Researcher: The target is ferrous iron transport protein A from an Ignavibacteria bacterium: MSLTEAYPEKKLRIVEIRSGREARRKLNAMGLHIDDFIIKLNSSKNGPVLLKNAFQDSQILAIGHNLAQKIFVEYE

The starting antibody Fv, numbered sequentially along each chain, is: VH: EVQLQQSGAELVRPGALVKLSCKASGFTFTDHSMHWVKQRPEQGLEWIGWIFPEYQIQIYDPRFRGKASITADTSSNTAYLQLSSLTSEDAAVYYCATAGEDPPHTLAYWGQGTTLTVSA VL: DIQMTQSPSSLFASLGGKVTITCKASQDIKKFLAWFQHKPGKGPRLLIHYASTLQPGIPSRFSGSGSGRDYSFSISNLEPEDIATYYCLQNADGRTFGGGTKLEIK

Computed backbone of the complex, before any changes:
């Protein structure tokens, strides 16, 4: 499912990023990679997604709606 | 059945530190957020924050940053609320709450509350 | 930071009557709003989530509605057990309780 559809406060793993090279580079620069474990912090489906990486010293990351739609996750 | 068993009443002095506990059973503790809520009769309910126990990730309401510290011990299925530099404003009933296996926005399960009294 | 304004702060009503409580959010919370009943000496009881969805075991005389920033909660056919304080809670981003509504029944 896309990151925008996922429940907050659940274990998520990034399984796919359906975007071009430039969007992938932006996510990698934010510290987000395929197979990372994350937790979504907010319930919004049509706005920015707030999240933390499970195992990194953690800043809250804000992902714009359009980019979040291209990030695919699974519940763990 | 989901149960949240909180520690007993506390009487503390101003400036002290206290640690309240909430022992969980009936769901997978590591997989769900645990929330803390403050209740004062004239101010109603105030959300303090939550922890996700497996990742030890905490989120706080800005009004409680520097006051509250939420931790969890996954070996004992227990969440903790630590309150520092206590004042009369901290005297309240404190609840823990969780959705358990329910969707996270449902906060369906609550502990019995712990009364904190701060003496002069 | 999402603020919740709950009205009224207190109510008197008659048995068998109907009351309505409102909550207004400082921004669009997209129906991520719950309603709780709180009685002294007990933890709060979740009645409604996602603005209008009743929790299992909650009587249908409790109802919720709304969208955007504006939400309503109603109790019909009031019973003595409904004496409590009621709170809305936004769960769109963090959590914010409304100020509460104390319901008294004659």

Modeller: All structures and binding effects here are computed, not measured, and may be mistaken.

Researcher: Would heavy-chain Phe52Leu with Tyr55Phe bind less well than our reference, the starting design?

Modeller: Yes, far less well, by prediction. In CDR-H2, Phe52 lies against target Glu9, Lys11 and Ile39, and Tyr55 against target Lys11, Ala54 and Phe55. The variant has no reliable pose. Leucine may be a poor substitute for a flat ring, but the edits can't be separated here.

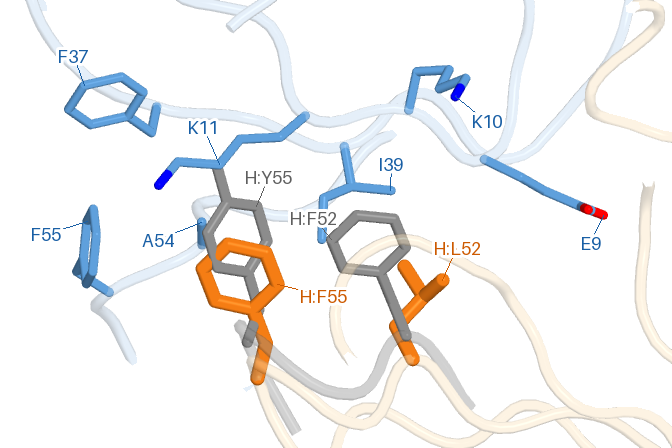
Heavy-chain Phe52Leu and Tyr55Phe near target Glu9, Lys11 and Ile39, with old side chains gray, new ones orange and target residues blue. In every panel, a dashed line is a polar contact in that particular model; a bond that most other predictions lack is treated as absent in the text.

Researcher: Assess whether heavy-chain Ile57Phe with Pro103Leu damages binding.

Modeller: It does; predicted binding suffers badly. Ile57 rests on target Lys52, and Pro103, in CDR-H3, on target Tyr7. Added bulk or a looser loop could be responsible, but the pose is too uncertain to say.

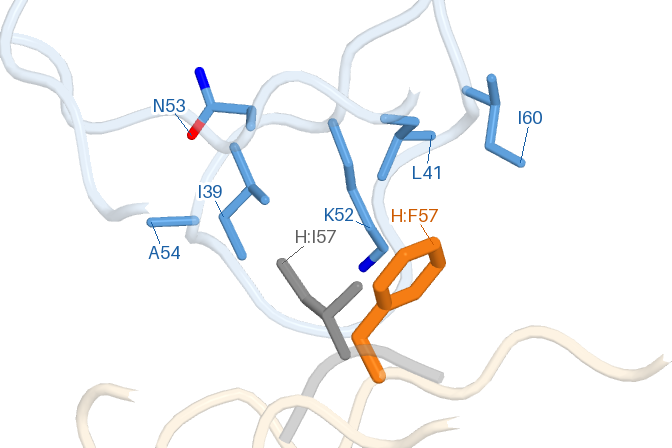
Heavy-chain Ile57Phe near target Ile39, Leu41 and Lys52.

Researcher: Would heavy-chain Phe52Leu with light-chain Ala92Pro bind better or worse than the reference?

Modeller: Much worse, the prediction says, with no dependable pose. The Phe52 ring goes again, and Ala92, in CDR-L3, shares a backbone-to-backbone hydrogen bond with target Ser43. Proline lacks an amide hydrogen and restricts the backbone, so it might disturb that pairing.

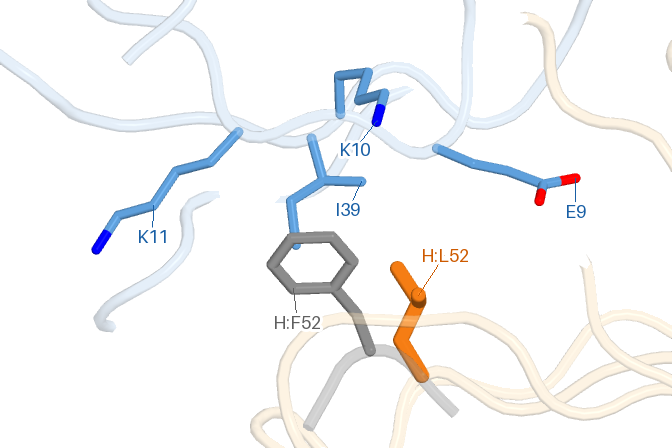
Heavy-chain Phe52Leu near target Glu9, Lys11 and Ile39.

Researcher: Would the binder do better or worse after heavy-chain Ile59Val and light-chain Phe32Met?

Modeller: Worse, as modelled. Ile59 meets target Leu41, and Phe32, in CDR-L1, covers target Ser43. Valine is shorter and methionine more flexible, so either could loosen the fit, though no trustworthy pose emerges.

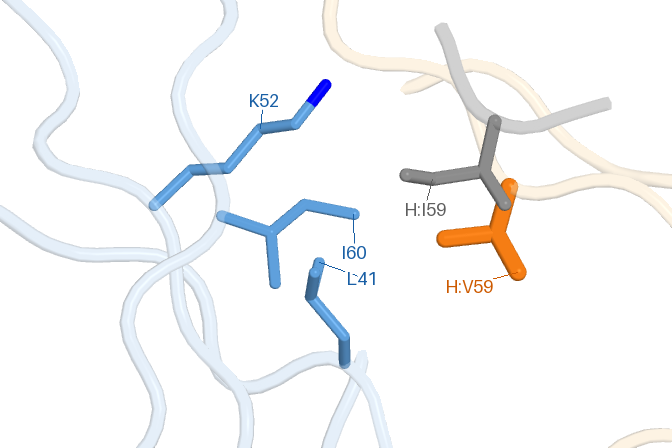
Heavy-chain Ile59Val near target Leu41, Lys52 and Ile60.

Researcher: Would heavy-chain Phe52Gln with light-chain Asp93Tyr bind less well than the reference?

Modeller: Yes, it is expected to bind far less well, and its placement is uncertain. Polar glutamine replaces the ring on target Ile39, while bulky tyrosine replaces a small residue against target Asn42. Either could be costly.

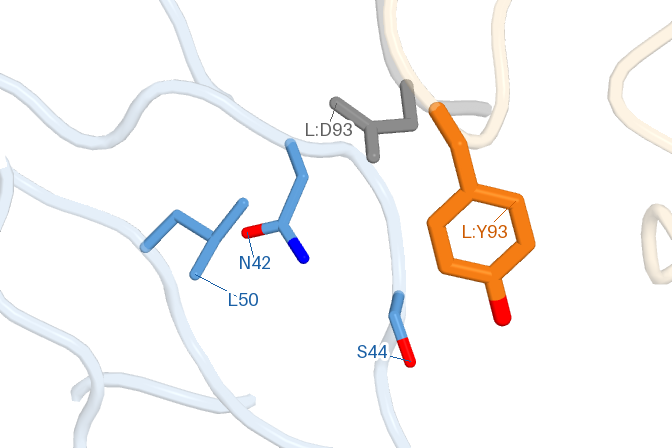
Light-chain Asp93Tyr, laid onto the earlier pose, near target Asn42, Ser44 and Leu50.

Researcher: Assess whether heavy-chain Trp50Ile with light-chain Ala92Val harms binding.

Modeller: It does, severely, in the prediction. Trp50 spans target Glu9, Ile39 and Leu41, a surface isoleucine probably can't cover. Valine also adds branching beside target Ser43. Without a credible pose, the cause stays open.

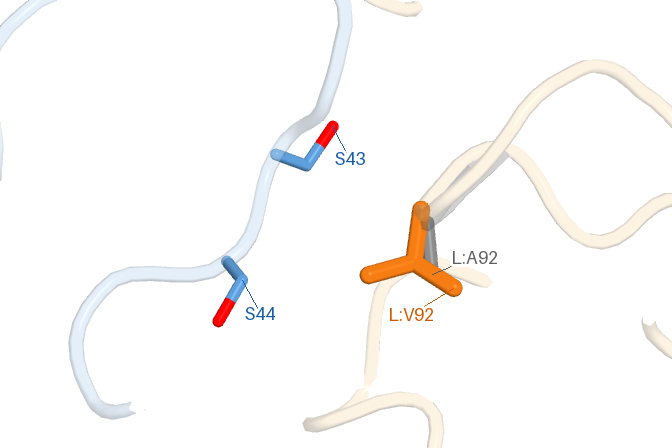
Light-chain Ala92Val, laid onto the earlier pose, near target Ser43 and Ser44.

Researcher: Would heavy-chain Asp31Asn with Pro103Lys bind better or worse than the reference?

Modeller: Worse, by prediction, and in a different pose. Asp31, in CDR-H1, forms a salt bridge with target Lys11, whereas neutral Asn31 only grazes target Asp57. Lys103 gives up proline's contact with target Tyr7 and finds no lasting partner. The first edit plus the second leaves the reference unchanged.

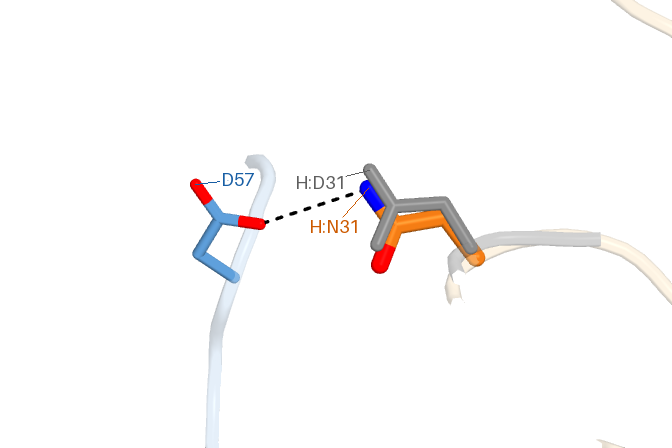
Heavy-chain Asp31Asn near target Asp57, with the old binder laid onto the new pose.

Researcher: Would the binder do better or worse after heavy-chain Tyr55Phe and light-chain Asp93Asn?

Modeller: Better, as computed, so this becomes the reference. Phe55 keeps target Lys11 and Ala54 and trades target Phe55 for Phe37 and Ile39. Shedding the hydroxyl plausibly suits that greasy patch, though Asn93, still against target Asn42, may contribute. The gain comes despite heavy-chain Asp31 losing its salt bridge. It also points to Phe52Leu as the likelier problem in the first step.

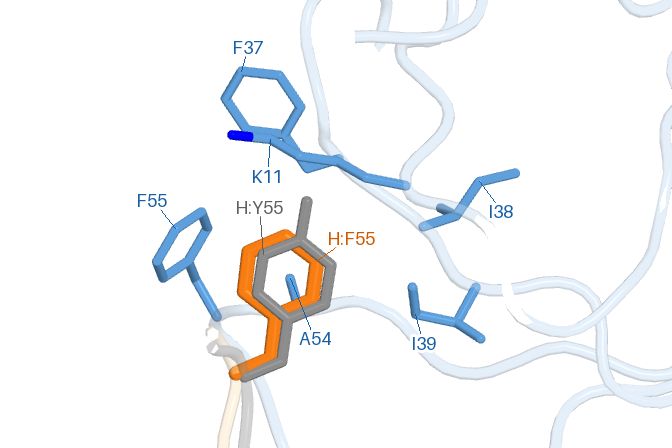
Heavy-chain Tyr55Phe near target Lys11, Phe37, Ile39 and Ala54.

Researcher: Would heavy-chain His105Met with light-chain Asn93Arg bind less well than this reference?

Modeller: Yes, less well, by prediction. His105 only brushes target Tyr7, while methionine settles against Tyr7 and Pro8. Arg93 leaves target Asn42 for Leu50. New contacts evidently needn't help; a long, charged side chain beside leucine may be a poor exchange.

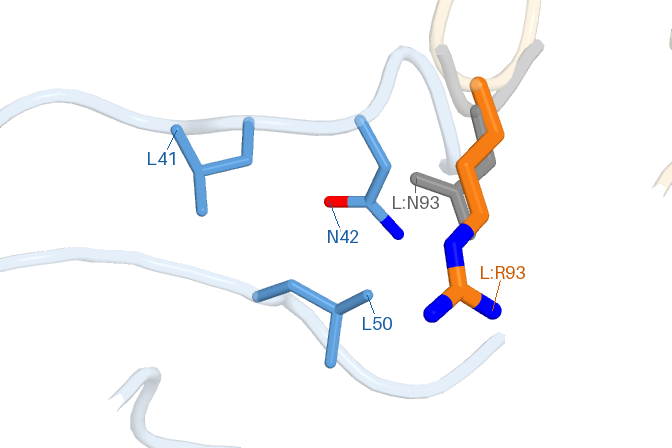
Light-chain Asn93Arg near target Leu41, Asn42 and Leu50.

Researcher: Assess whether heavy-chain Gln58Thr with His105Asn damages binding.

Modeller: It doesn't; predicted binding improves, and both edits join the reference. Gln58 scarcely reaches target Lys52, but Thr58 hydrogen-bonds to it through its own backbone, so threonine may help by positioning the chain. Asn105 has no consistent contact. Elsewhere, light-chain Lys30 gains a hydrogen bond to target Ser44.

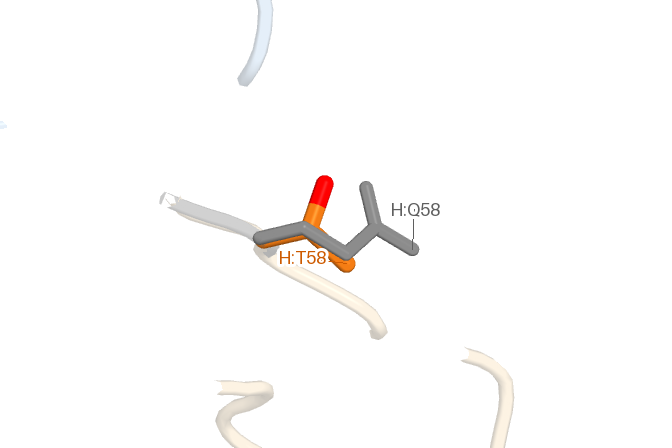
Heavy-chain Gln58Thr, with no target residue close enough to be drawn.

Researcher: Would heavy-chain Phe52Gln with light-chain Lys30Thr bind better or worse than the reference?

Modeller: Worse, the prediction says. Phe52 covers target Glu9, Lys10, Lys11 and Ile39, of which glutamine keeps only Ile39. Thr30 swaps the hydrogen bond to target Ser44 for contact with Lys45, and neighbouring contacts rearrange. The shrunken coverage at 52 fits a need for the ring.

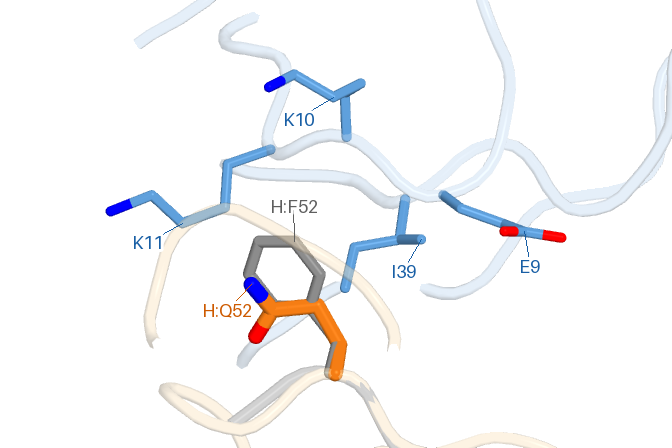
Heavy-chain Phe52Gln near target Glu9, Lys10, Lys11 and Ile39.

Researcher: Would the binder do better or worse after light-chain Phe32Tyr and Arg95Ser?

Modeller: Far worse, as modelled, with no convincing pose. Serine can't replace the salt bridge from Arg95 to target Glu9, a plausible cause. Tyrosine's extra hydroxyl near target Ser43 could also matter.

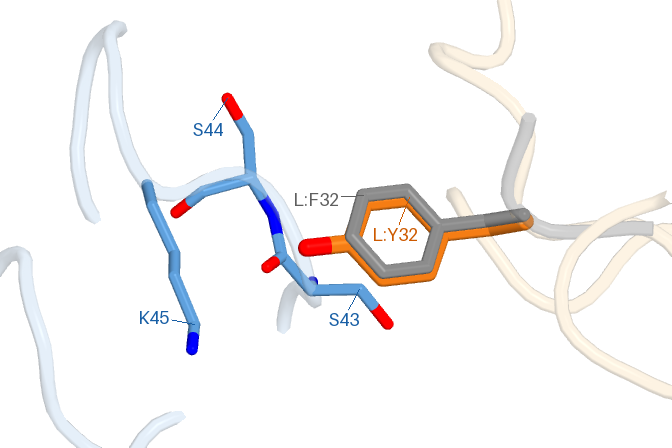
Light-chain Phe32Tyr, laid onto the earlier pose, near target Ser43, Ser44 and Lys45.

Researcher: Would heavy-chain Pro104Leu with light-chain Phe32Ile bind less well than the reference?

Modeller: Yes, predicted binding falls sharply. Pro104 nestles along target Tyr7, Pro8, Glu9 and Lys10, while leucine reaches only Tyr7, suggesting that the compact ring fits this loop better. Ile32 still meets target Ser43, but the light chain loses contacts with target Asn42 and Ser44. New contacts from heavy-chain Asn105 to target Pro8 and Glu9 don't compensate.

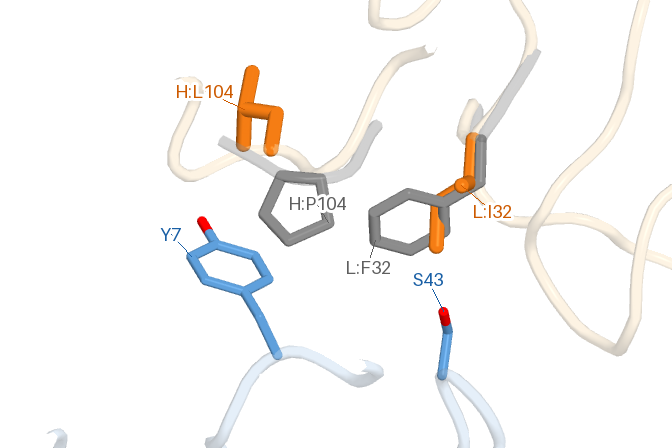
Heavy-chain Pro104Leu and light-chain Phe32Ile near target Tyr7 and Ser43, with the old binder laid onto the new pose.

Researcher: Assess whether heavy-chain Phe52Lys with light-chain Phe32Gly harms binding.

Modeller: It does; the computed loss is large and the pose unresolved. Lysine would bring positive charge beside target Lys10 and Lys11, and glycine leaves no side chain to cover target Ser43. Two rings go at once, so neither takes sole blame.

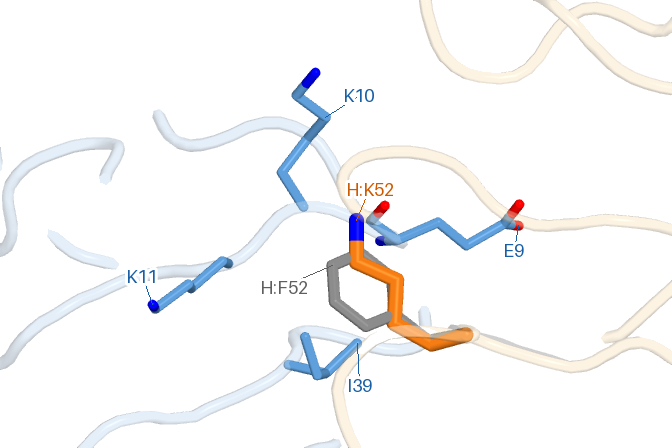
Heavy-chain Phe52Lys, laid onto the earlier pose, near target Glu9, Lys10, Lys11 and Ile39.

Researcher: Would light-chain Lys30Arg with Arg95Lys bind better or worse than the reference?

Modeller: Worse, by prediction, although both charges survive. Arg30 hydrogen-bonds to the backbone of target Ser43 instead of to Ser44, and Lys95 keeps the salt bridge with target Glu9. Heavy-chain His32 loses a hydrogen bond to target Lys10. Arginine's forked tip may hold Glu9 better, but the contacts don't settle it.

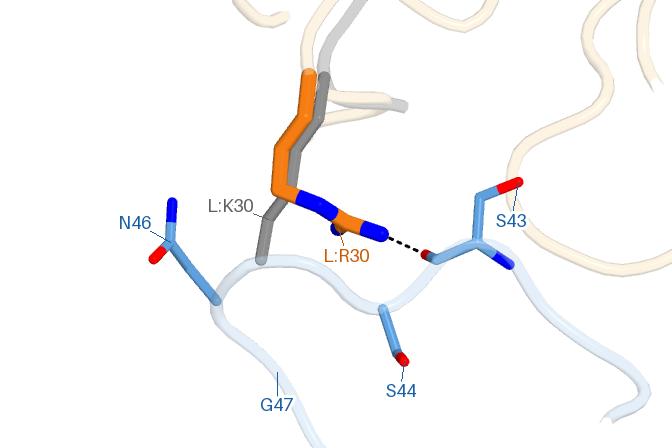
Light-chain Lys30Arg near target Ser43, Ser44 and Asn46.

Researcher: Would the binder do better or worse after heavy-chain Ile59Val and light-chain Arg95Gly?

Modeller: Worse, as computed. Ile59 touches target Leu41 and Lys52, and valine keeps only Leu41. Glycine abandons the salt bridge with target Glu9, and hydrogen bonds to target Lys10 and Ser44 disappear too. Both edits shorten a side chain in contact with the target, so both may cost something.

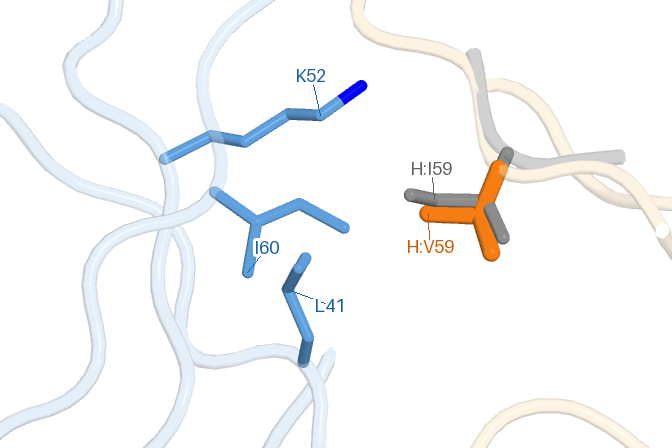
Heavy-chain Ile59Val near target Leu41, Lys52 and Ile60.

Researcher: Would light-chain Asn91Ser with Ala92Val bind less well than the reference?

Modeller: No, it is predicted to bind about as well, and the reference stays. Both positions keep their hydrogen bonds to target Ser43, which use the binder's backbone and so probably tolerate these side chains. Light-chain Lys30 loses target Ser44, while heavy-chain Phe55 gains target Phe55. With valine tolerated here, Trp50Ile looks the likelier cause of that earlier pair's loss.

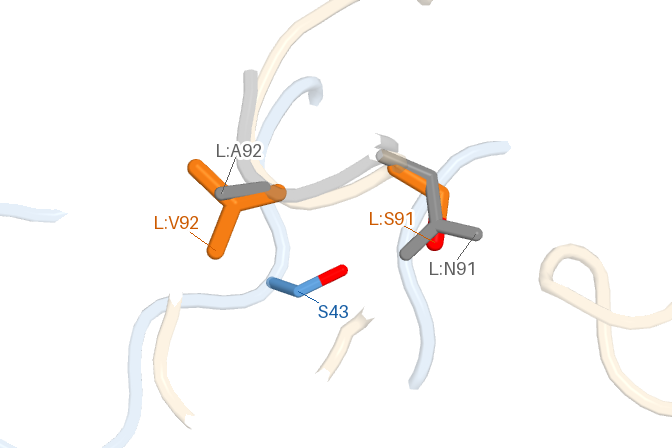
Light-chain Asn91Ser and Ala92Val near target Ser43.

Researcher: Assess whether heavy-chain Pro103Tyr with light-chain Lys30Glu damages binding.

Modeller: It doesn't; predicted binding improves, making this the reference. Where Lys30 bonds only to target Ser44, Glu30 lies against it and hydrogen-bonds to Ser44, Asn46 and the backbone of Lys45. A carboxylate plausibly suits this loop's hydrogen-bond donors. Tyr103 loses target Tyr7 but may reshape CDR-H3, where Asn105 gains target Pro8 and Ser43 and Pro104 lets go of target Glu9 and Lys10. The credit can't be divided.

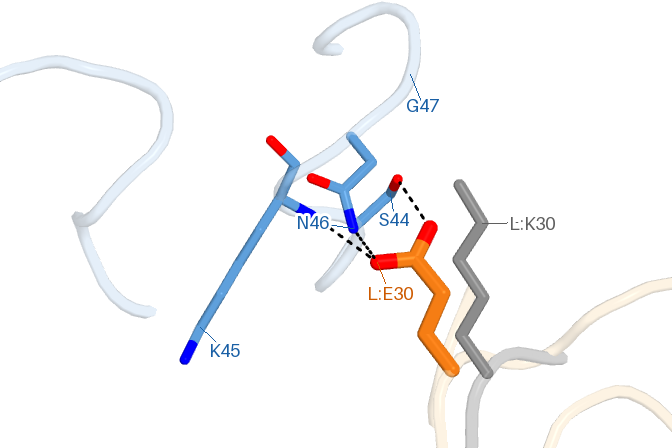
Light-chain Lys30Glu near target Ser44, Lys45 and Asn46.

Researcher: Which design is best overall?

Modeller: That one, which is predicted to bind far better than the start, with a confidently modelled interface. It carries heavy-chain Tyr55Phe, Gln58Thr, Pro103Tyr and His105Asn, plus light-chain Lys30Glu and Asp93Asn: VH: EVQLQQSGAELVRPGALVKLSCKASGFTFTDHSMHWVKQRPEQGLEWIGWIFPEFQITIYDPRFRGKASITADTSSNTAYLQLSSLTSEDAAVYYCATAGEDYPNTLAYWGQGTTLTVSA VL: DIQMTQSPSSLFASLGGKVTITCKASQDIEKFLAWFQHKPGKGPRLLIHYASTLQPGIPSRFSGSGSGRDYSFSISNLEPEDIATYYCLQNANGRTFGGGTKLEIK

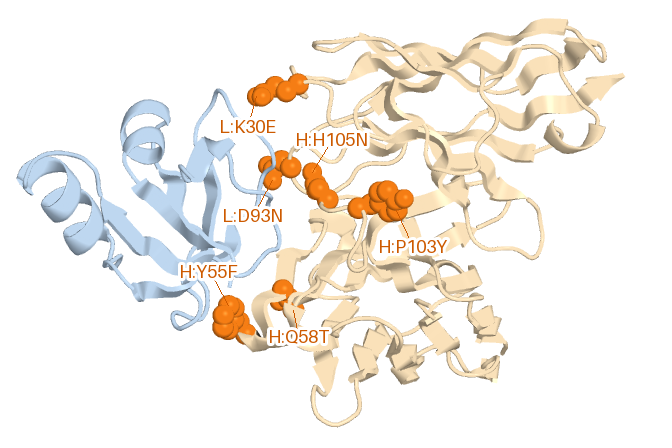
The final complex, with the target pale blue, the binder pale orange and side chains that differ from the start as orange spheres.

Researcher: What does this target want from a binder?

Modeller: The predictions favor surrounding target Glu9 with polar partners: hydrogen bonds from heavy-chain Ser33 and His35, and a salt bridge from light-chain Arg95. Heavy-chain Glu54 supplies the opposite charge for target Lys11.

Beside these, they favor broad, hydrophobic side chains. Heavy-chain Trp50, Phe52 and Phe55, with Ile57 and Ile59, cover target Ile39, Leu41, Ala54 and nearby lysines. Heavy-chain Thr58 offers its backbone to target Lys52, and compact Pro104 sits against target Tyr7.

Along the target loop from Asn42 to Asn46, they favor hydrogen bonding, from light-chain Glu30, the backbone at light-chain 91 and 92, and heavy-chain Asn105. Light-chain Phe32 and Asn93 lie alongside. Light-chain 91 and 92 accept modest changes, and heavy-chain 103 needn't touch the target.

They count against replacing heavy-chain Phe52 or light-chain Phe32 and Arg95, and, on fewer examples, against shrinking heavy-chain Trp50 or Ile59, replacing heavy-chain Pro104, or enlarging light-chain 93. Every step pairs two edits, so each of these preferences remains an inference.